Designing a nanobody against an unannotated Actinomycetes protein

The target is an unannotated protein from an Actinomycetes bacterium, or possibly one domain of it.

Target sequence: MEACGLINNSDARVLKEAWVLSSSIRSNAMLYLNKRTDVLPLDRQQLEGIARLSGYPRGGASSLEQDYLAATRRGRAVFEKLFFD

Starting nanobody, numbered sequentially rather than by an antibody scheme: EVQLVESGGGLVQAGGSLRLSCAASGFTDNPSIMTWYRQAPGKEREWVAAILGDFITFYADSVKGRFTISRDNSKNTVYLQMNSLKPEDTAVYYCNVTEFTDSGTYRQYWGQGTQVTVSS

Co-folded model of the target and the binder:
């Protein structure tokens, strides 16, 4: 069953930005690790490599992690707003 | 047009595991969320796990720590790994894709569902 609805520009931007980050992390993890991964690595050296490929400056693993958590928090809020009162 | 086919359901003992698959075709370049919902008899459909893009995931509290959602971009397939299954997890599980556009709309697509039955 297909359904349609409206989404305001601010919420759509949150989802798009999260989607872009999510896709970028997957692509750069594949490049750095030369293998498929479904989660951010816990290994700080691996996470630093992915952050560097993603355009973060040296030492940017924490910034990538914080951006990921923020995108997750904001994306979930919009998701719940649209589909869970 | 997005089309979705679920598979991997079945009968399993409590404590067991199942892996559901949702094969999707007709994807566009629009941002999307792929979500697993479930519906038990006499209850309303509820979401259980979602993946935004390829890497950002959300879980309902009732399944957190037991279920894992993942996506294989090369096959346009989303998986739900269900571990430590309980009789309360018995339901028809549905795959959903929600696409968002810059024009202020979203569209949802649903699969036909796959039955999961967890016996005591």
């Amino acid at each position: 069953m297909e359904a349609c609805g409206l989404i305001n520009n601010s919420d759509a931007r949150v989802l798009k930005e999260a989607w872009v980050l999510s896709s970028s992390i997957r692509s750069n993890a594949m490049l750095y690790l030369n293998k498929r991964t479904d989660v951010l690595p816990l290994d700080r050296q691996q996470l630093e490599g992915i952050a560097r490929l993603s355009g973060y400056p040296r030492g940017g693993a924490s910034s990538l992690e914080q951006d990921y958590l923020a995108a997750t928090r904001r994306g979930r809020a919009v998701f719940e707003k649209l589909f869970f009162d | 047009e997005v089309q979705l086919v679920e598979s991997g359901g079945g009968l399993v003992q409590a404590g067991g595991s199942l892996r559901l698959s949702c094969a999707a075709s007709g994807f566009t370049d629009n941002p999307s969320i792929m979500t697993w919902y479930r519906q038990a008899p006499g209850k309303e459909r509820e979401w259980v796990a979602a993946i935004l893009g390829d890497f950002i995931t959300f879980y309902a509290d009732s399944v957190k720590g037991r279920f894992t959602i993942s996506r294989d971009n090369s096959k346009n397939t989303v998986y739900l790994q269900m571990n430590s299954l309980k009789p309360e997890d018995t339901a028809v599980y549905y795959c959903n894709v929600t696409e968002f556009t810059d024009s202020g709309t979203y569209r949802q697509y649903w699969g036909q569902g796959t039955q999961v039955t967890v016996s005591s």

However plausible they seem, all structures and binding effects described here are computed, not measured.

The first variant is Ala50Gly/Leu52Phe/Gly53Thr/Tyr109Asn. In the parent, meaning the best nanobody so far, Ala50 touches target Phe79, Leu52 lies against target Ala18 and Trp19, Gly53 grazes target Trp19 and Ser22, and Tyr109 meets target Glu2. The variant is a poorer predicted binder. Phe52 reaches target Leu15 and Phe79 but loses a backbone hydrogen bond to target Ser22, against which Thr53 now rests. Gly50 and Asn109 contribute little contact, and the losses probably outweigh the gains.

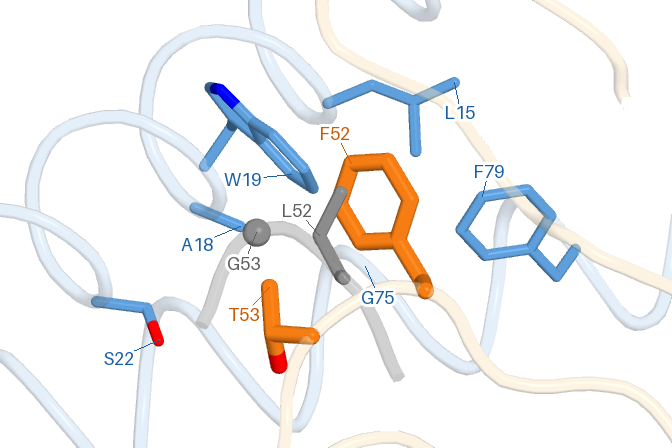
Leu52Phe and Gly53Thr near target Trp19, Ser22 and Phe79, with old side chains gray, new ones orange and target residues blue. The close-ups each come from a single predicted structure, whose polar contacts are dashed; the description keeps to bonds found in a majority of the models.

Asp54Phe/Phe55His alters the CDR2 loop, where Asp54 rests against target Arg26 and Phe55 sits among target Ser22, Ile25, Arg26 and the loop from Thr37 to Leu40. This variant is predicted to bind more weakly. His55 keeps part of that packing, but binder Leu52 and Ile56 lose their backbone hydrogen bonds to target Ser22. A polar ring may suit this partly hydrophobic site less well, or Phe54 may unsettle the loop.

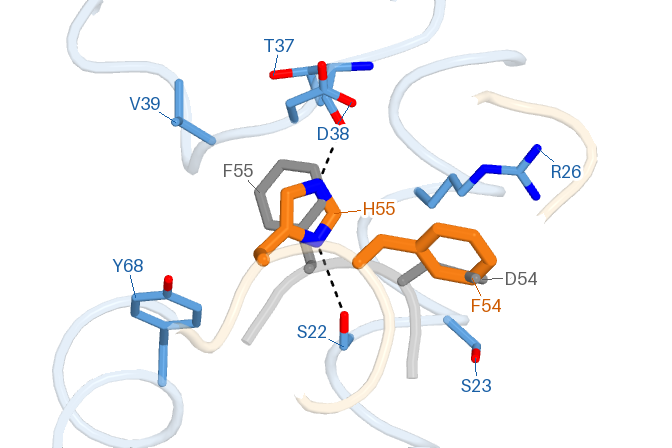
Asp54Phe and Phe55His beside target Ser22, Arg26, Asp38 and Val39.

Asp54Ser/Phe100Asp replaces the same aspartate along with a CDR3 ring that covers target Ile7 and Leu15. The result is a poorer predicted binder. Ser54 preserves the aspartate's contacts, whereas Asp100 hardly reaches the target. Putting a charge beside a hydrophobic patch is the likelier cost.

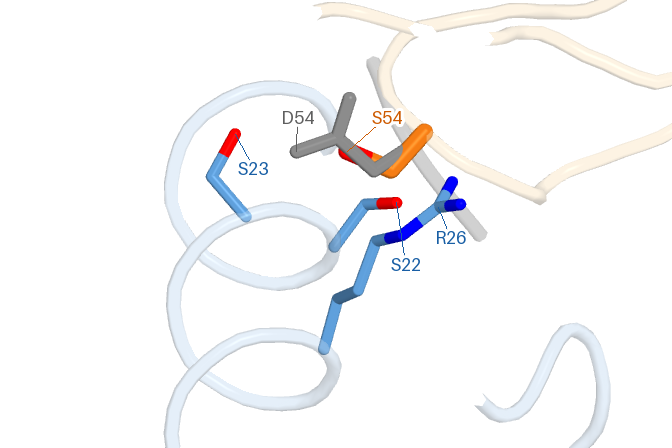
Asp54Ser beside target Ser22, Ser23 and Arg26.

Ile33Phe/Leu52Ile/Phe55Leu/Thr98Ile spans all three CDRs. Ile33 touches target Phe79 and Thr98 target Phe83, while Leu52 lies by target Trp19 and Phe55 by target Ile25 and Val39. The variant is predicted to bind more tightly and becomes the parent. Phe33 spreads across target Leu15, Gly75, Phe79 and Phe83, Ile52 adds target Leu15 and Gly75, and Ile98 adds target Phe79. Leu55 covers less than phenylalanine did but retains the backbone hydrogen bonds to target Ser22 and Tyr68. Fuller burial of the target's hydrophobic helical face probably explains the gain, though no single replacement can be credited.

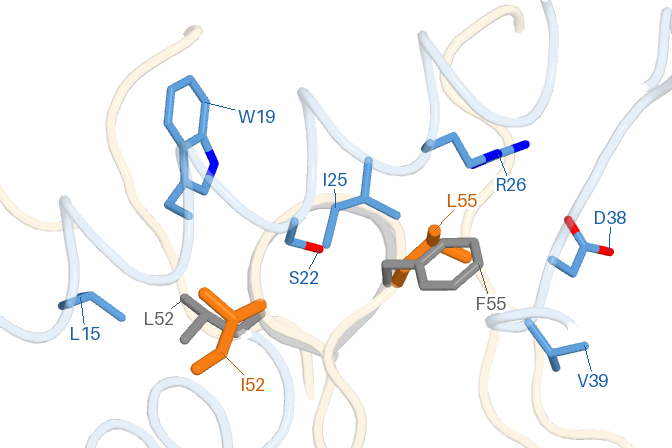
Phe55Leu and Leu52Ile among target Leu15, Trp19, Ile25 and Val39.

Phe33Gln/Leu55Pro exchanges the new ring on the target's hydrophobic face and the leucine beside target Ile25. It is a much poorer predicted binder, with no reliable bound arrangement from which to read contacts. Glutamine plausibly sacrifices nonpolar packing, and proline may distort a backbone that hydrogen-bonds to the target.

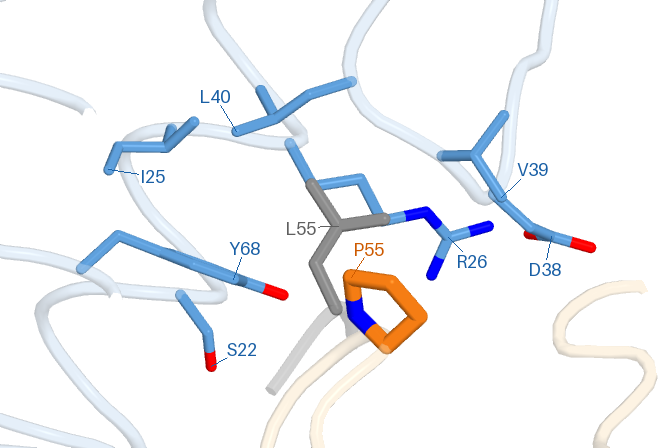
Leu55Pro with target Ser22, Ile25, Val39 and Tyr68.

In Asp54Leu/Tyr106Thr, the outgoing aspartate touches target Ser23 and Arg26, and the tyrosine lies across target Cys4, Gly5, Leu6 and Phe83. The pair is predicted to bind far more weakly. Leu54 keeps the local packing. Thr106 still hydrogen-bonds to target Gly5 and now touches target Ile7, but gives up the ring's broad coverage, suggesting that backbone pairing alone is insufficient here.

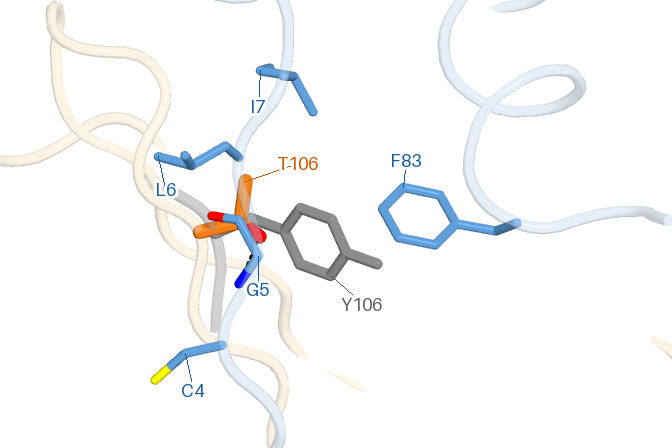
Tyr106Thr beside target Cys4 to Ile7 and Phe83.

Asp29Val/Asp54Gln/Phe100Tyr/Arg107Trp changes two marginal residues, Asp29 near target Trp19 and Arg107 near target Ala3 and Cys4. It also removes Asp54 from beside target Arg26, and Phe100 from target Ile7, Leu15 and Phe83. A far poorer predicted binder results. Its placement on the target is uncertain, so contacts cannot identify the cause.

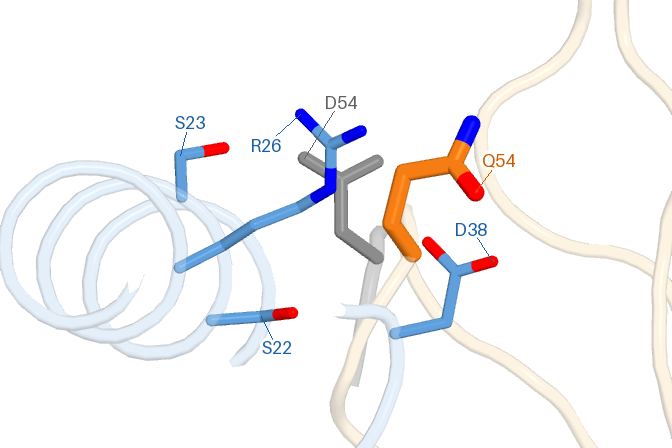
Asp54Gln near target Ser22, Ser23 and Arg26.

Asp54Pro/Phe58Ile replaces the aspartate, whose backbone bonds to target Ser22, and a ring lying against target Arg76 and Phe79. This variant is predicted to bind more weakly. Pro54 loses the hydrogen bond, and Ile58 meets target Thr72 and Gly75 instead. Proline's lack of an amide hydrogen and the loss of aromatic packing could both contribute.

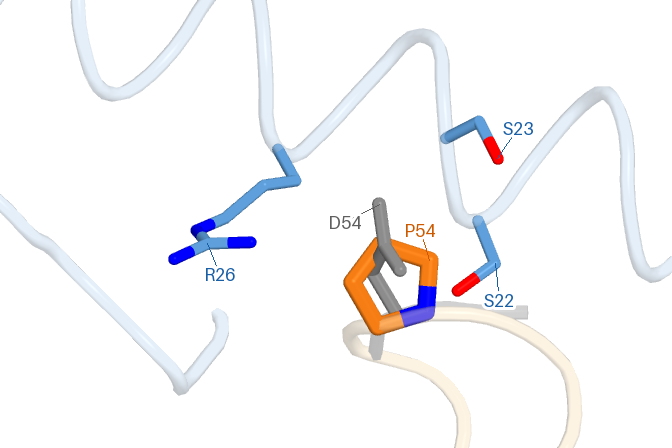
Asp54Pro beside target Ser22, Ser23 and Arg26.

Ile56Pro/Gln108Met involves two backbone contacts. Ile56 bonds to target Ser22 while nestling among target Ala18, Tyr68, Ala71 and Thr72, and Gln108 pairs with the backbone of target Ala3. The variant is a much poorer predicted binder, and no dependable complex emerges. Proline is the stronger suspect, since it could disrupt both the hydrogen bond and the fit between the target's helices.

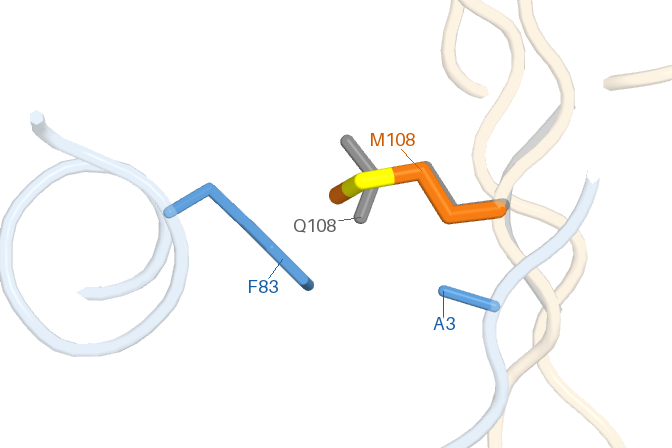
Gln108Met near target Ala3 and Phe83, with the variant laid onto the parent's pose.

Gly53Lys/Arg107Thr changes residues that only brush the target, Gly53 at target Trp19, Ser22 and Ser23, and Arg107 at target Ala3 and Cys4. It is predicted to bind far more weakly and cannot be placed with confidence. Glycine may matter for the turn it permits in CDR2, and lysine would also bring positive charge near target Arg26.

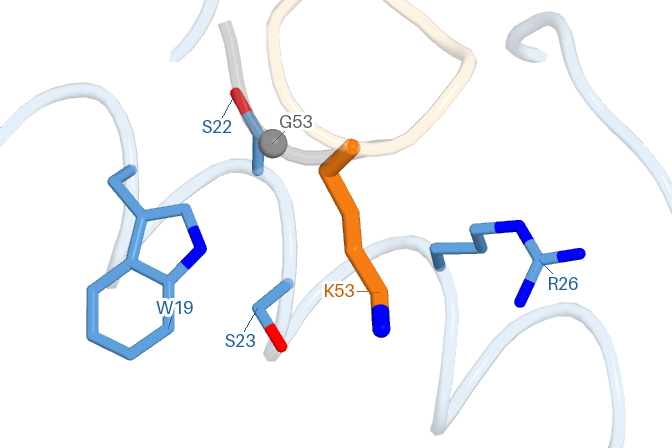
Gly53Lys with target Trp19, Ser22, Ser23 and Arg26.

In Pro31Val/Gly104Leu, the outgoing proline touches target Leu15, Lys16 and Trp19, and the glycine pairs with the backbone of target Ile7. This is a better predicted binder and becomes the parent. Val31 keeps only target Trp19, while Leu104 preserves the pairing and adds contact with target Asn9. Binder Thr35 and Tyr37 now meet target Phe84, although some packing on target Phe79 and Phe83 is lost. The gain may come from the added side chain or from this wider resettling.

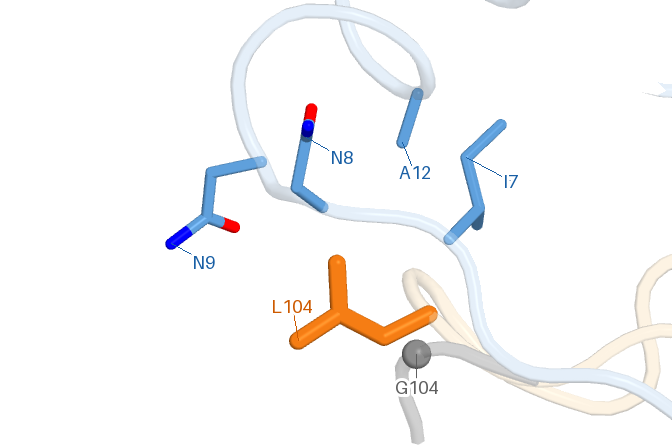
Gly104Leu beside target Ile7, Asn9 and Ala12.

Ile98Thr/Leu104Gly restores two starting residues, removing the isoleucine on target Phe79 and Phe83 and the leucine on target Asn9. The variant is predicted to bind more weakly. Thr98 touches only target Phe83, and Gly104 retains only its backbone bond. At least one of the two hydrophobic side chains therefore appears useful.

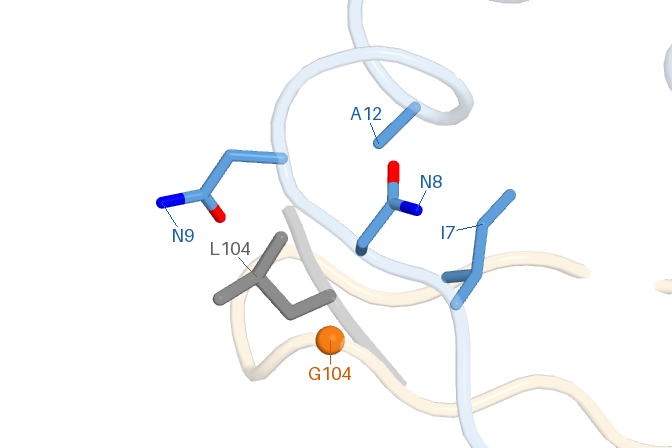
Leu104Gly beside target Ile7, Asn9 and Ala12.

Phe100Ile/Gln108Glu replaces the ring on target Ile7 and Leu15 and the glutamine paired with target Ala3. It is predicted to bind more tightly, and both replacements pass into the parent. Ile100 touches only target Leu15, while Glu108 keeps the backbone bond and also rests against target Ala3. These small contact changes do not readily explain the improvement.

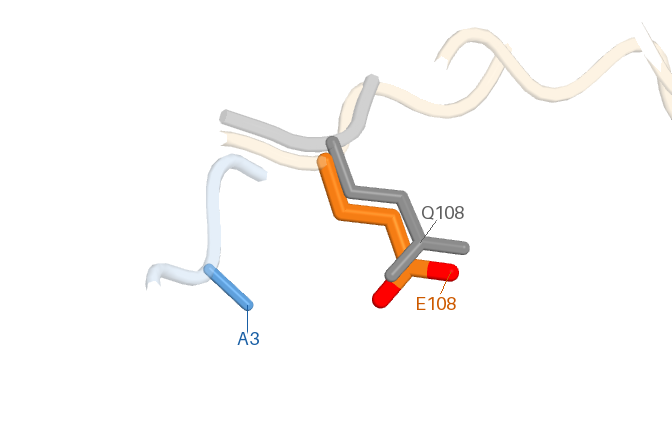
Gln108Glu beside target Ala3.

Ser32Phe/Phe58Gln/Leu104Tyr/Tyr109His alters scattered sites. Ser32 skims target Trp19, Phe58 lies against target Arg76, Phe79 and Phe84, Leu104 meets target Asn9, and Tyr109 meets target Glu2. The variant is a far poorer predicted binder, without a well-defined complex. Loss of the ring at binder position 58 is a plausible cause, as is crowding by the new aromatic residues.

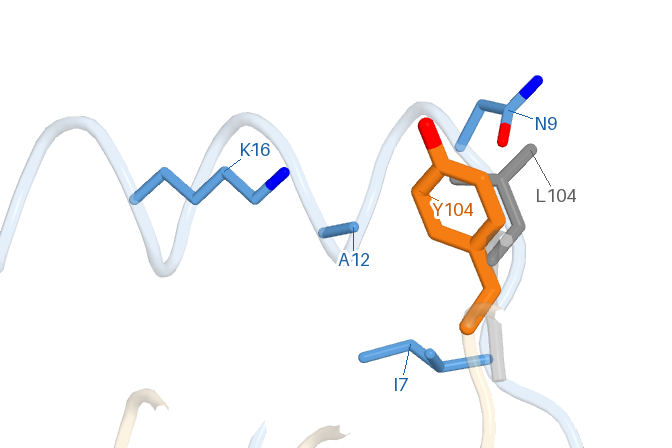
Leu104Tyr near target Ile7, Asn9, Ala12 and Lys16.

Leu55Phe/Ile56Pro/Phe58Arg/Ile98Thr removes Leu55 from target Ile25 and Val39, Ile56 from between the target's helices, Phe58 from target Arg76 and its aromatic neighbors, and Ile98 from target Phe83. The combination is predicted to bind much more weakly, and its contacts cannot be trusted. Phe55 and Thr98 were accommodated in the starting design, so suspicion falls on the proline and on Arg58, which could repel target Arg76.

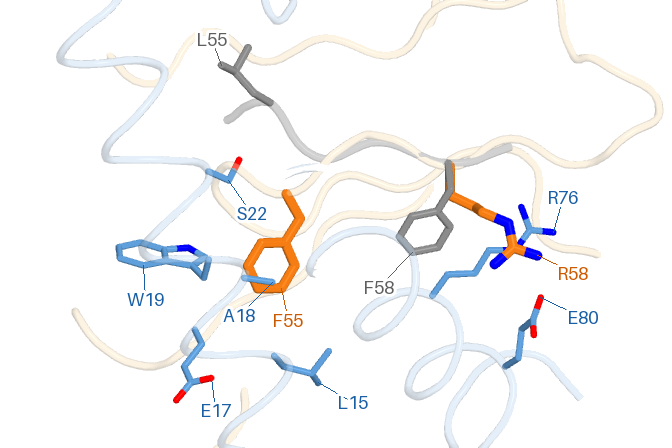
Leu55Phe and Phe58Arg with target Trp19, Ser22, Arg76 and Glu80, with the variant laid onto the parent's pose.

Ile56Arg/Tyr106Gln replaces the isoleucine between target Ala18 and Tyr68 and the tyrosine over target Gly5, Leu6 and Phe83. This gives a much poorer predicted binder with no convincing fit to the target. Both sites are largely nonpolar, so a long charged side chain and a polar amide probably suit them badly.

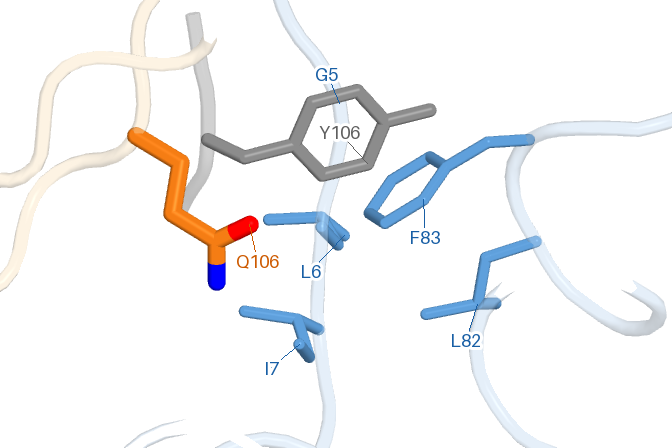
Tyr106Gln near target Gly5, Leu6 and Phe83, with the variant laid onto the parent's pose.

Ile52Met/Gly53Ile/Tyr106His/Glu108Phe changes CDR2 and CDR3 together. Ile52 contacts target Ala18, Trp19, Gly75 and Phe79, and Gly53 lies close to target Ser22. Tyr106 and Glu108 pair with the backbones of target Gly5 and Ala3, respectively. The variant is predicted to bind far more weakly. The nanobody shifts, with His106 now pairing with target Ile7 and Phe108 taking the tyrosine's former place, while Met52 retains only target Trp19. CDR3 may slide to keep an aromatic ring on target Phe83, and bulk at binder position 53 may help dislodge CDR2.

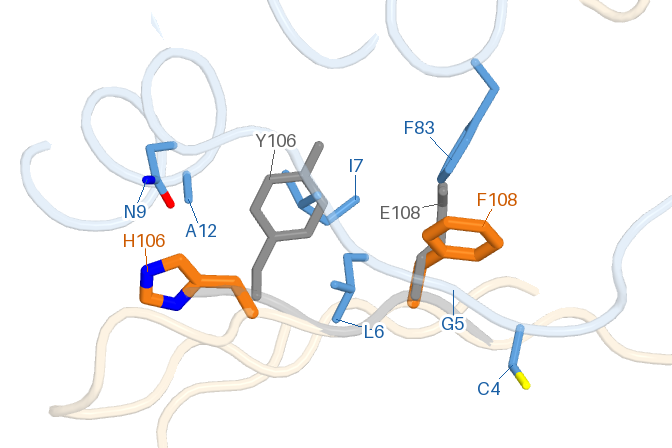
Tyr106His and Glu108Phe near target Gly5, Ile7 and Phe83, with the parent laid onto the variant's pose.

Asn30Ala/Arg107Ser removes an asparagine with no lasting target contact and an arginine that, in this parent, forms a salt bridge with target Glu2. Predicted binding is essentially unchanged, and the parent is kept. Ala30 likewise makes no stable contact, and Ser107 only grazes target Ala3 and Cys4. The salt bridge probably contributes little, as is common for exposed charge pairs.

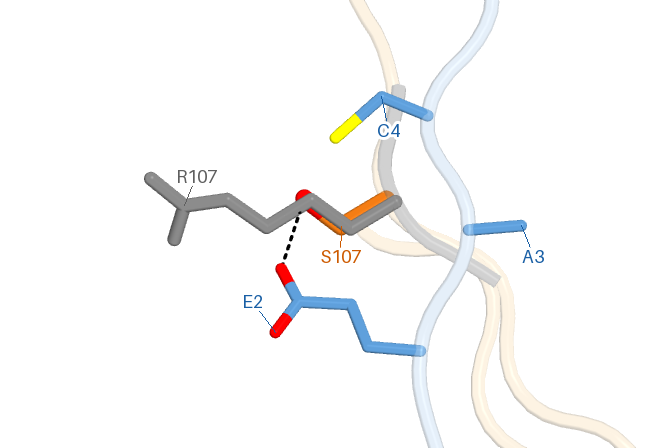
Arg107Ser near target Glu2, Ala3 and Cys4.

The best design overall carries Pro31Val/Ile33Phe/Leu52Ile/Phe55Leu/Thr98Ile/Phe100Ile/Gly104Leu/Gln108Glu. It is a far better predicted binder than the starting nanobody, and its interface is modelled with confidence.

Final sequence: EVQLVESGGGLVQAGGSLRLSCAASGFTDNVSFMTWYRQAPGKEREWVAAIIGDLITFYADSVKGRFTISRDNSKNTVYLQMNSLKPEDTAVYYCNVIEITDSLTYREYWGQGTQVTVSS

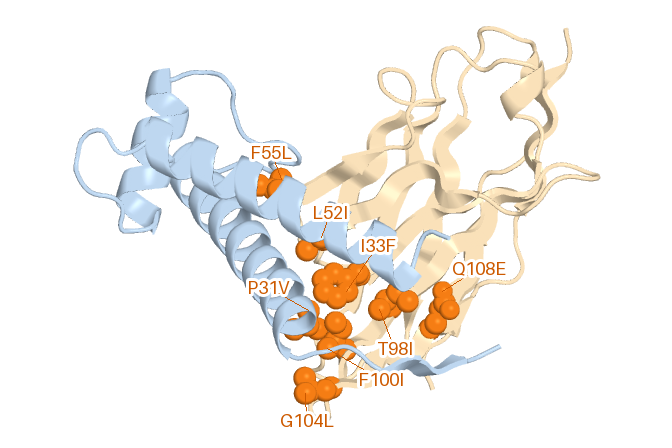
The whole final complex, with the target pale blue, the binder pale orange and side chains that differ from the start as orange spheres.

The predictions favor a binder that covers target Leu15, Trp19, Phe79, Phe83 and Phe84 with hydrophobic side chains. On the nanobody, this means aromatic rings at positions 33, 58 and 106 and branched aliphatic residues at 31, 52, 98 and 100, supported by framework Tyr37 and Trp47. Binder Ile56 fills the space between the target's helices, while Leu55 and Leu104 cover the edges of the site. Backbone hydrogen bonds appear to hold this packing in register, joining CDR2 to target Ser22 and Tyr68, and binder positions 104, 106 and 108 to target Ile7, Gly5 and Ala3.

Because replacements always come in groups, preferences at single positions remain inferences. With that caution, the predictions favor keeping binder Gly53 and Asp54, the latter forming a salt bridge with target Arg26 in the final design, and they allow some freedom at binder positions 30 and 107. They disfavor proline at binder positions 54 to 56, added bulk at 53, polar or charged replacements at the hydrophobic sites, and changes that slide CDR3 along its partner strand.